A single tryptophan lies among the helix residues of the binding site on this target, a DUF6841 domain-containing protein from unclassified Alphaproteobacteria. Leucines and glycines accompany it, and the site continues across strands bearing two arginines and onto loops.

Target sequence: MLLVLAACETNPSAPSLSPERVVEQFMWGYTEAWNRHDSATIARDFYRTGPSVEEQTASLERGFEGLRAQGYKQSAIHEVKACITGEDTAWAAMKFSRIKADGEPLPPKDRASSYTLKKFADGWRITSLGGAVADQPLACPAA

Starting binder, a nanobody: EVQLVESGGGLVQAGGSLRLSCVASGITIRNLIMAWYRQPPGNERDWVATIYRDSTDYADSVKGRFTVSRDNAKNTLYLQMNSLEPEDTATYYCWDDTRVIWGQGTLVTVSS

Computed backbone of the complex, before any changes:
């Protein structure tokens, strides 16, 4: 994949992305892979959380099997926030709902997660997932 | 290296009690949505209980008999099961809702 070379060619009409917006776009890409239940793409392109890509893929597939057994279809994202926390580090959070195939939310309806990210030579990766409080504003961590 | 390890299962007579534990490593469970599921022999995995901060919720079949709780200092999720019935026989699994990770399970057998 030649993503880096394509990114070096500027288009005068294309907007420049702030570092926070780059991380937000990464989180939307992660969401797209998640909503396809694409365990391999998540593990390879979005995670670096410790386990090998093969181990993480298998674990995610077992997780998605469990979600599908409850009727899960996809997540609806209500809010995304990204914050640069250091030279090669970022934080993000999402408020979302999990939606069943019948259109109803999979309880609890109001969910939130947080993410620690690091930029590696080959791009951003989520290095840790955590909780967030769904009924609280998403706010950047204190410096 | 996130792992959920359940323990405390075993054979118990109807009317008895057990407490299951799920020790988490590689994560802090304090603000996570955590749950217990169970898989009866030959059946699909069924939701049992969820805990999120101070809020808990239960499947109708276990309300009043089971209590989910956690000890943040020990990073451990608990399921207290009282008034056990033969229909409660299952492998019980701990679930991290954020990472969609299962534990390996602990078997509970309730004899009449």
């Amino acid at each position: 994949m030649l993503l880096v070379l394509a990114a070096c060619e500027t288009n005068p009409s294309a907007p420049s992305l702030s570092p926070e917006r780059v991380v937000e776009q990464f989180m939307w890409g992660y969401t797209e892979a998640w909503n396809r239940h694409d365990s391999a793409t998540i593990a390879r392109d979005f995670y670096r959380t410790g386990p090998s890509v093969e181990e993480q893929t298998a674990s995610l597939e077992r997780g998605f099997e469990g979600l599908r057994a409850q009727g899960y279809k996809q997540s609806a994202i209500h809010e995304v926030k990204a914050c640069i926390t250091g030279e090669d580090t970022a934080w993000a959070a999402m408020k979302f709902s999990r939606i069943k195939a019948d259109g109803e939310p999979l309880p609890p309806k109001d969910r939130a997660s947080s993410y620690t990210l690091k930029k590696f030579a080959d791009g951003w990766r989520i290095t840790s997932l955590g909780g967030a409080v769904a009924d609280q504003p998403l706010a950047c961590p204190a410096a | 290296e996130v792992q959920l390890v359940e323990s405390g299962g075993g054979l118990v007579q109807a009317g008895g009690s057990l407490r299951l534990s799920c020790v988490a490593s590689g994560i802090t469970i304090r603000n996570l949505i955590m749950a217990w599921y169970r898989q009866p022999p030959g059946n699909e995995r069924d939701w049992v209980a969820t805990i999120y901060r101070d809020s808990t919720d239960y499947a109708d079949s276990v309300k009043g008999r089971f209590t989910v709780s956690r000890d943040n200092a020990k990073n451990t999720l608990y399921l207290q099961m009282n008034s056990l019935e033969p229909e409660d026989t299952a492998t019980y699994y701990c679930w991290d809702d954020t990472r969609v990770i299962w534990g390996q399970g602990t078997l509970v057998t309730v004899s009449s």

All structures were computed, and each change in binding reflects a model's assessment of the predicted interface rather than a measurement. Residues are numbered sequentially along each chain, not by an antibody scheme, and all mutations belong to the binder. The starting nanobody was the first working design.

## R99I and V100Y

In CDR3, Arg99 lay against target Leu129 and hydrogen-bonded to its backbone, while Val100 touched target Trp34, Gly63 and Leu67. The predicted affinity conferred by R99I and V100Y trailed far behind that of the working design. No reliable binding arrangement emerged. Tyrosine may have been too bulky, though losing the arginine could also explain the result.

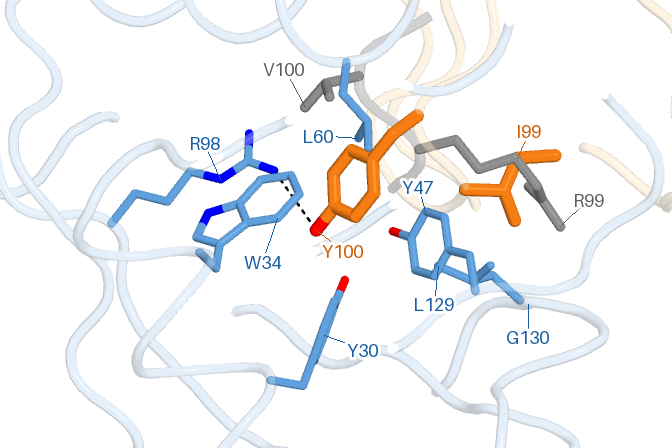
V100Y and R99I near target Trp34, Leu60 and Leu129, with old side chains gray, new ones orange and target residues blue. Throughout, dashed lines are the polar contacts of just the one model drawn; the discussion ignores those that don't recur across predictions.

## I33D

Ile33 of CDR1 rested on target Pro108 and Arg111. Set against the working design, the I33D variant showed far inferior predicted binding. It could not be placed with confidence. Despite the nearby arginine, stripping water from a carboxylate here was probably too costly.

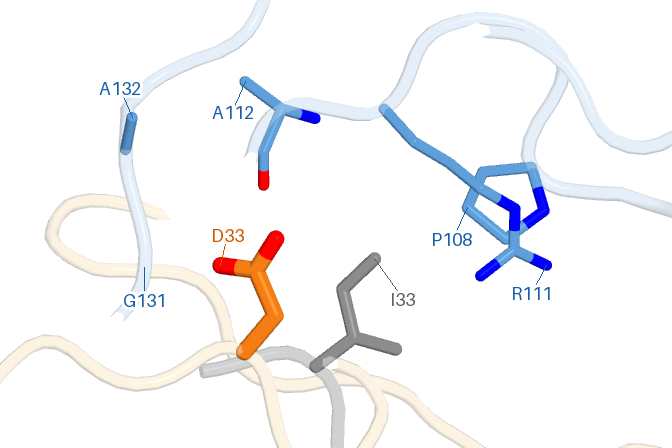
I33D beside target Pro108 and Arg111.

## N31D, I33T and R53K

Asn31 grazed target Gly131 and Ala132, Ile33 met target Pro108 and Arg111, and Arg53 leaned on target Val133. With N31D, I33T and R53K, the modelled hold was about the same, and the mutations were not kept.

The binder shifted. Its Asp31 made a backbone hydrogen bond with target Gly131 and its Trp47 reached target Pro107 and Pro108, but its Thr33 made only faint contact and Lys53 nothing lasting. Gains and losses may have cancelled.

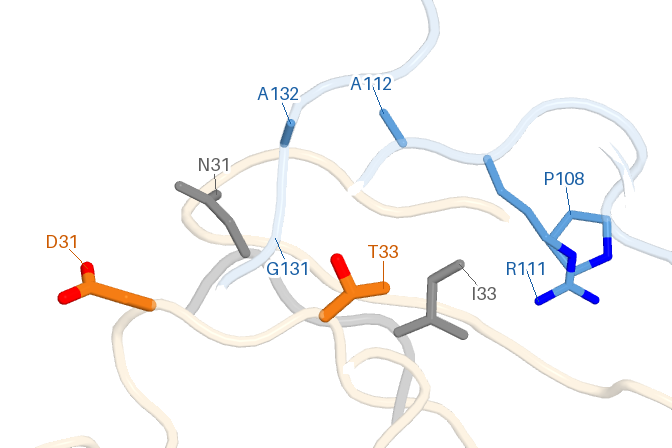
I33T and N31D near target Pro108, Arg111 and Gly131.

## R30E

Arg30 of CDR1 had no stable partner on the target. The computed affinity with R30E fell below that of the working design. Glu30 found no partner either, and binder Leu32 lost contact with target Gly130. The contacts give no clear explanation.

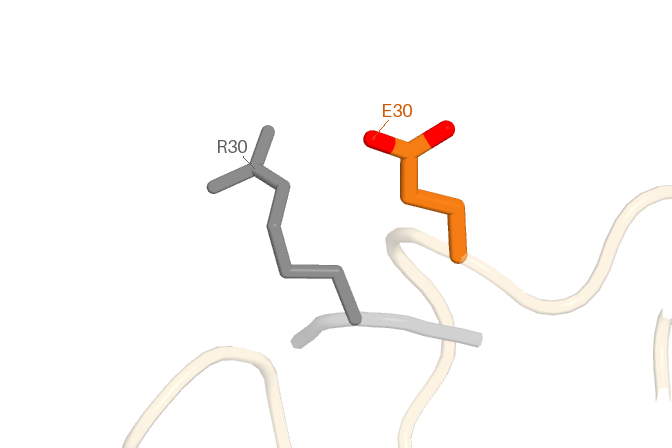
R30E, with no target residue near enough to draw.

## N31S and L32S

Asn31 brushed target Gly131 and Ala132, and Leu32 covered target Gly130. Compared with the working design, the N31S and L32S variant was predicted to bind less well. Ser31 gained a backbone hydrogen bond with target Gly131, but Ser32 hardly reached the target, and binder Thr98 left target Leu129. The lost packing may have outweighed the new bond.

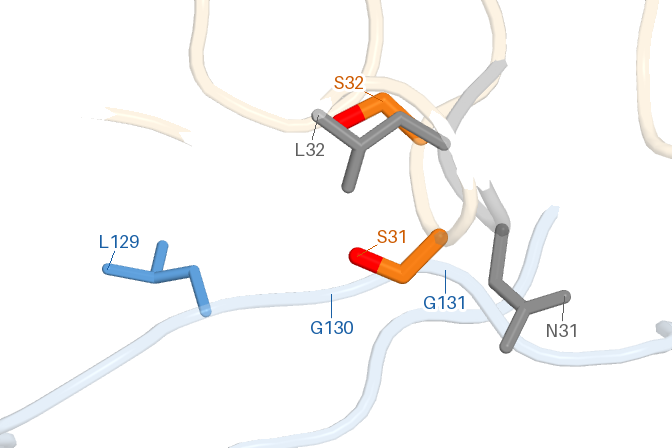
N31S and L32S near target Leu129, Gly130 and Gly131, with the old binder laid onto the new pose.

## Y52R and D97K

Tyr52 of CDR2 hydrogen-bonded to the target backbone at Ala132 and Ala134, and Asp97 of CDR3 formed salt bridges with target Arg98 and Arg111. Y52R and D97K made the predicted hold far looser. No convincing complex formed. Lysine facing two arginines suggests charge repulsion, although its effect was not isolated.

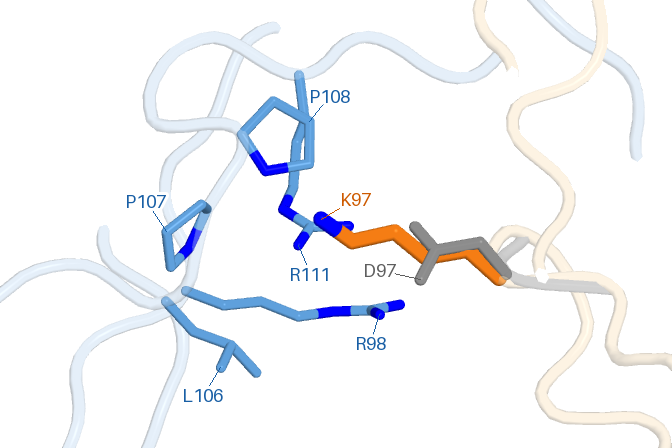
D97K near target Arg98 and Arg111, with the variant laid onto the earlier pose.

## Y52F, T98L and V100I

Tyr52 bonded to the target backbone, Thr98 touched target Leu129, and Val100 sat against target Trp34, Gly63 and Leu67. The predicted affinity conferred by Y52F, T98L and V100I exceeded that of the working design, which this variant replaced.

Phe52 lay along target Gly131, Ala132 and Val133. Leu98 added target Phe96, Ser113 and Gly130, and Ile100 added target Leu60 and Phe64. The binder shifted, bringing its Trp47 onto target Pro107 and Pro108 and breaking the hydrogen bond from its Tyr37 to target Gln70. Fuller nonpolar packing probably repaid the lost hydrogen bonds, but no single mutation can be credited.

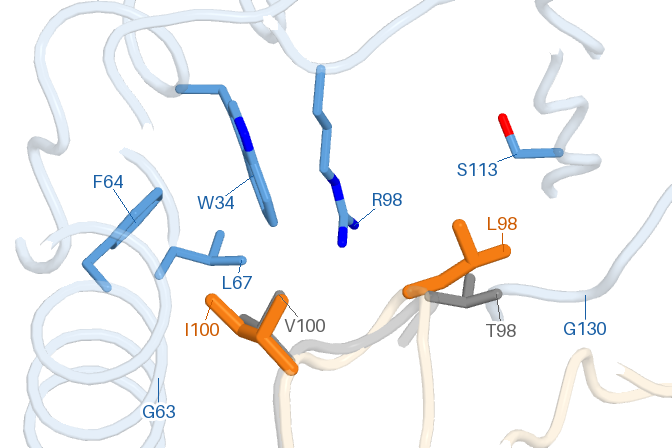
V100I and T98L among target Trp34, Phe64, Leu67 and Ser113.

## F52Y and I100S

Phe52 covered target residues 131 to 133, and Ile100 filled the nonpolar patch around target Trp34. Beside the working design, the F52Y and I100S variant was far inferior in modelled binding. Its position on the target was uncertain. Since the starting design had accommodated Tyr52, the small, polar serine was the likelier cause.

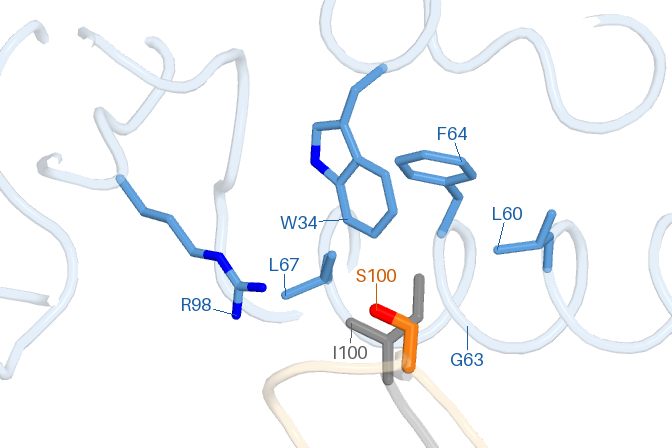
I100S facing target Trp34, Leu60, Phe64 and Leu67.

## F52G

The Phe52 ring lay over target Gly131, Ala132 and Val133. Removing it through F52G loosened the predicted hold. Gly52 made no lasting contact, and the binder moved, taking its Trp47 off the target prolines while its Tyr37 regained the bond to target Gln70. The ring apparently helped set the binder's orientation.

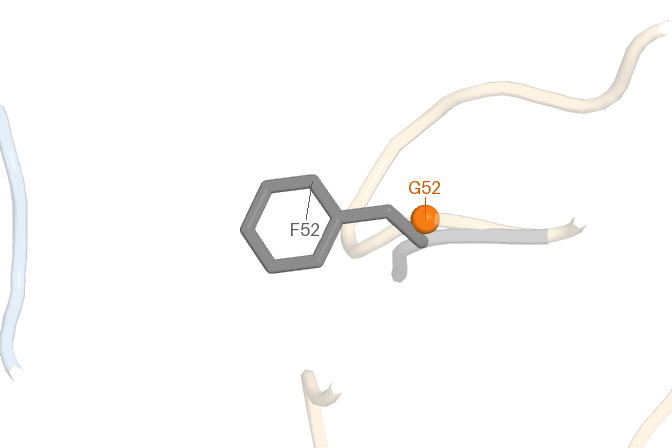
F52G, with the old binder laid onto the new pose and no target residue near enough to draw.

## S55L

Ser55 of CDR2 touched target Val133. The expected affinity with S55L surpassed that of the working design, and the mutation was carried forward. Leu55 met the same valine, while binder Leu98 lost target Leu129. Leucine probably offered the valine a better nonpolar surface than serine had.

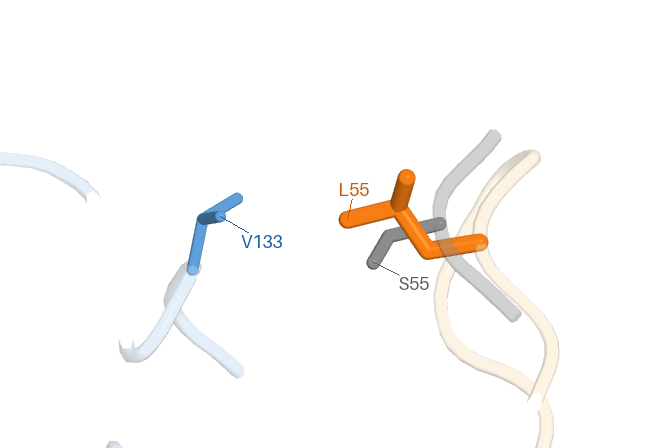
S55L beside target Val133.

## L55Q

Leu55 now rested on target Val133. Set against the working design, the L55Q variant was inferior in predicted binding. Gln55 only skimmed the valine. Glutamine is similar in size but polar, which suggests that leucine's advantage lay in its hydrophobicity.

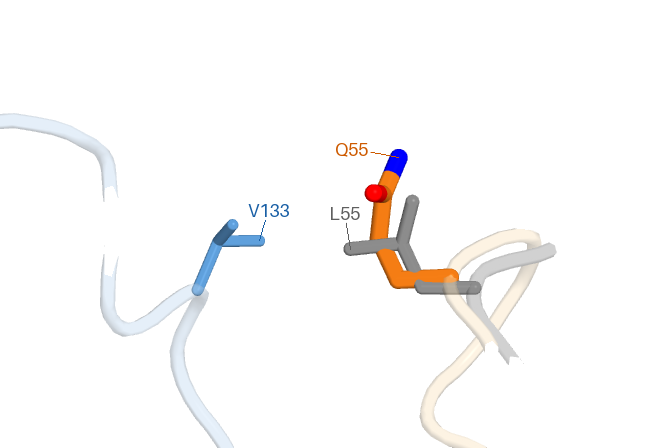
L55Q beside target Val133.

## T50V, D97E and I101T

Thr50 and Ile101 lightly touched target Pro108 and Ser59, respectively, and Asp97 bridged target Arg98 and Arg111. With T50V, D97E and I101T, the computed hold was far looser. The binder docked differently, with Val50 on target Leu17 and Glu97 bonded to target Lys119 and Trp124. The arginine pair may require aspartate's shorter reach as well as its charge, though the other mutations could have contributed.

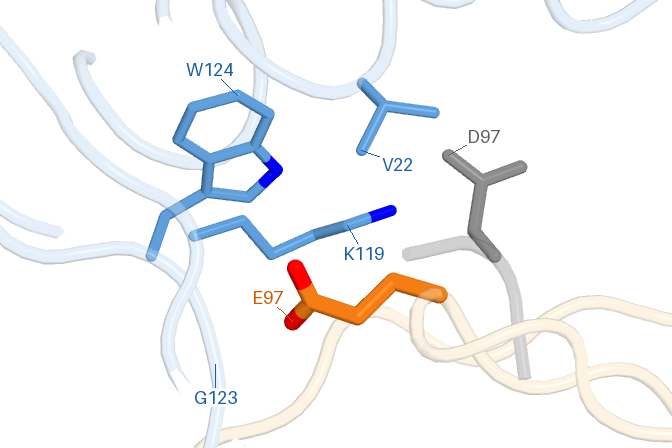
D97E near target Lys119 and Trp124, with the old binder laid onto the new pose.

## F52D and I100V

Phe52 lay on the target loop around Ala132, and Ile100 reached across the Trp34 patch. The predicted affinity conferred by F52D and I100V fell far short of the working design's. In a shifted complex, Asp52 merely grazed target Pro108, and Val100 no longer reached target Leu60 or Phe64. Losing nonpolar contact in both places was the probable cause.

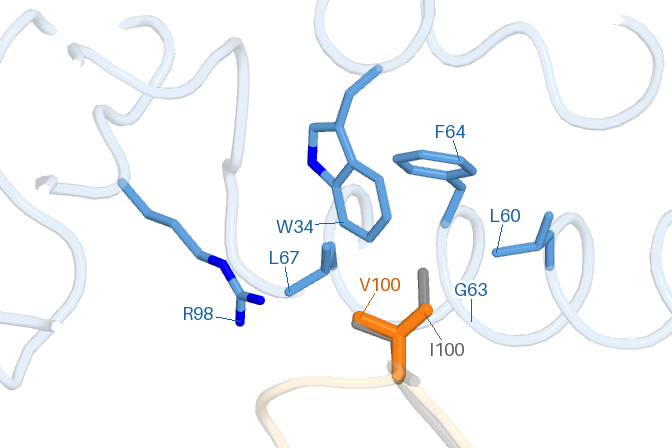
I100V among target Trp34, Leu60, Phe64 and Leu67.

## L32F and D97N

Leu32 by now only brushed target Leu129 and Gly130, while Asp97 paired with target Arg98 and Arg111. Compared with the working design, the L32F and D97N variant was predicted to bind far less well. No dependable placement was found. Asparagine keeps aspartate's size without its charge, pointing to lost salt bridges, although crowding by Phe32 was not excluded.

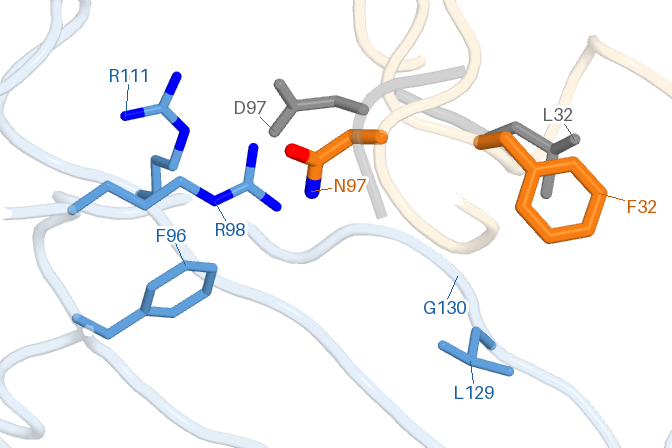
D97N and L32F near target Arg98, Arg111 and Leu129, with the variant laid onto the earlier pose.

## L55A, L98D and I100R

Leu55 touched target Val133, Leu98 met target Phe96, Ser113 and Gly130, and Ile100 occupied the target's Trp34 patch. L55A, L98D and I100R left the modelled hold far looser. The complex was poorly defined, plausibly because two charges now faced largely nonpolar surfaces.

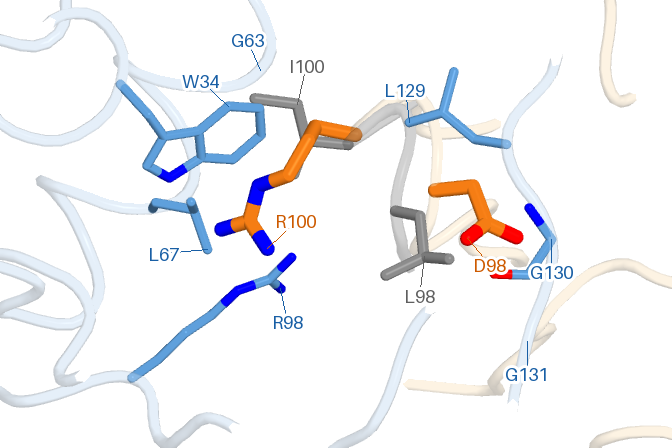
L98D and I100R near target Trp34, Leu67 and Gly130, with the variant laid onto the earlier pose.

## N31S and L55I

Asn31 shared a backbone hydrogen bond with target Gly131, and Leu55 lay against target Val133. The predicted affinity conferred by N31S and L55I exceeded that of the working design, and both were kept.

Ser31 only grazed target Gly131, and Ile55 stayed on the valine. In the binder's framework, Tyr37 settled against target Gln70, Glu44 formed a salt bridge with target Lys100, and Arg45 made a backbone hydrogen bond with target Ala69. These distant contacts may explain the gain, but neither mutation was tested alone.

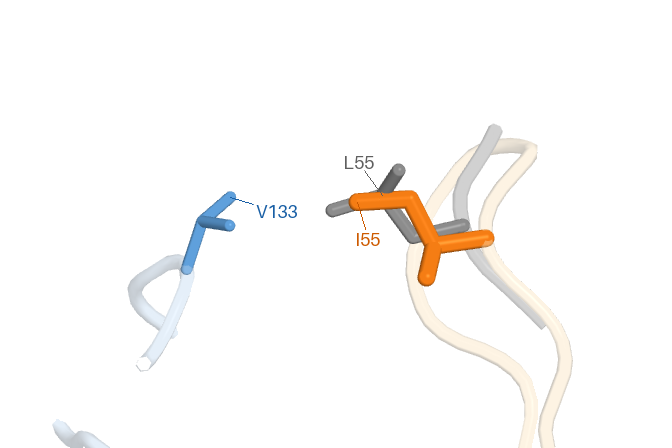
L55I beside target Val133.

## The resulting design

This last variant was the best overall, with predicted binding far better than the starting nanobody's. It carried N31S, Y52F, S55I, T98L and V100I.

Final sequence: EVQLVESGGGLVQAGGSLRLSCVASGITIRSLIMAWYRQPPGNERDWVATIFRDITDYADSVKGRFTVSRDNAKNTLYLQMNSLEPEDTATYYCWDDLRIIWGQGTLVTVSS

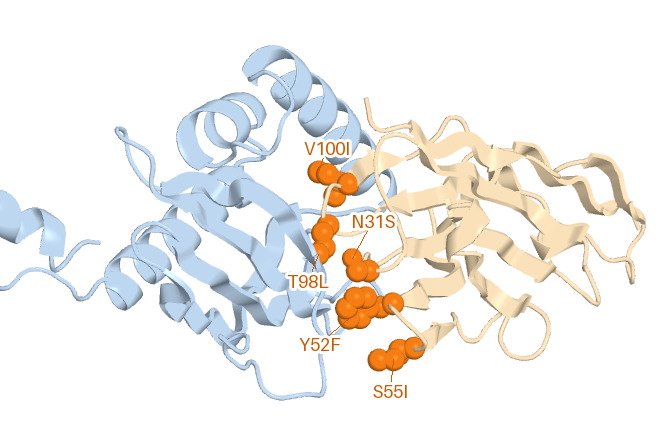
The whole final complex, with the target pale blue, the binder pale orange and side chains that differ from the start as orange spheres.

The predictions favored an interface built around CDR3: isoleucine at binder position 100 for the target's Trp34 patch, leucine at 98 against target Phe96, and aspartate at 97 for target Arg98 and Arg111. In CDR2 they favored phenylalanine at 52 and a branched nonpolar side chain at 55, both on the target loop bearing Val133. Framework contacts, including binder Trp47 on the target prolines, completed the interface.

They disfavored aspartate at binder position 33, glutamate at 30, glycine at 52 and glutamine at 55. Every variant that replaced Asp97, put a charge at 52 or 98, or gave 100 a polar or much larger side chain was also predicted to bind far worse, although those mutations always came with others.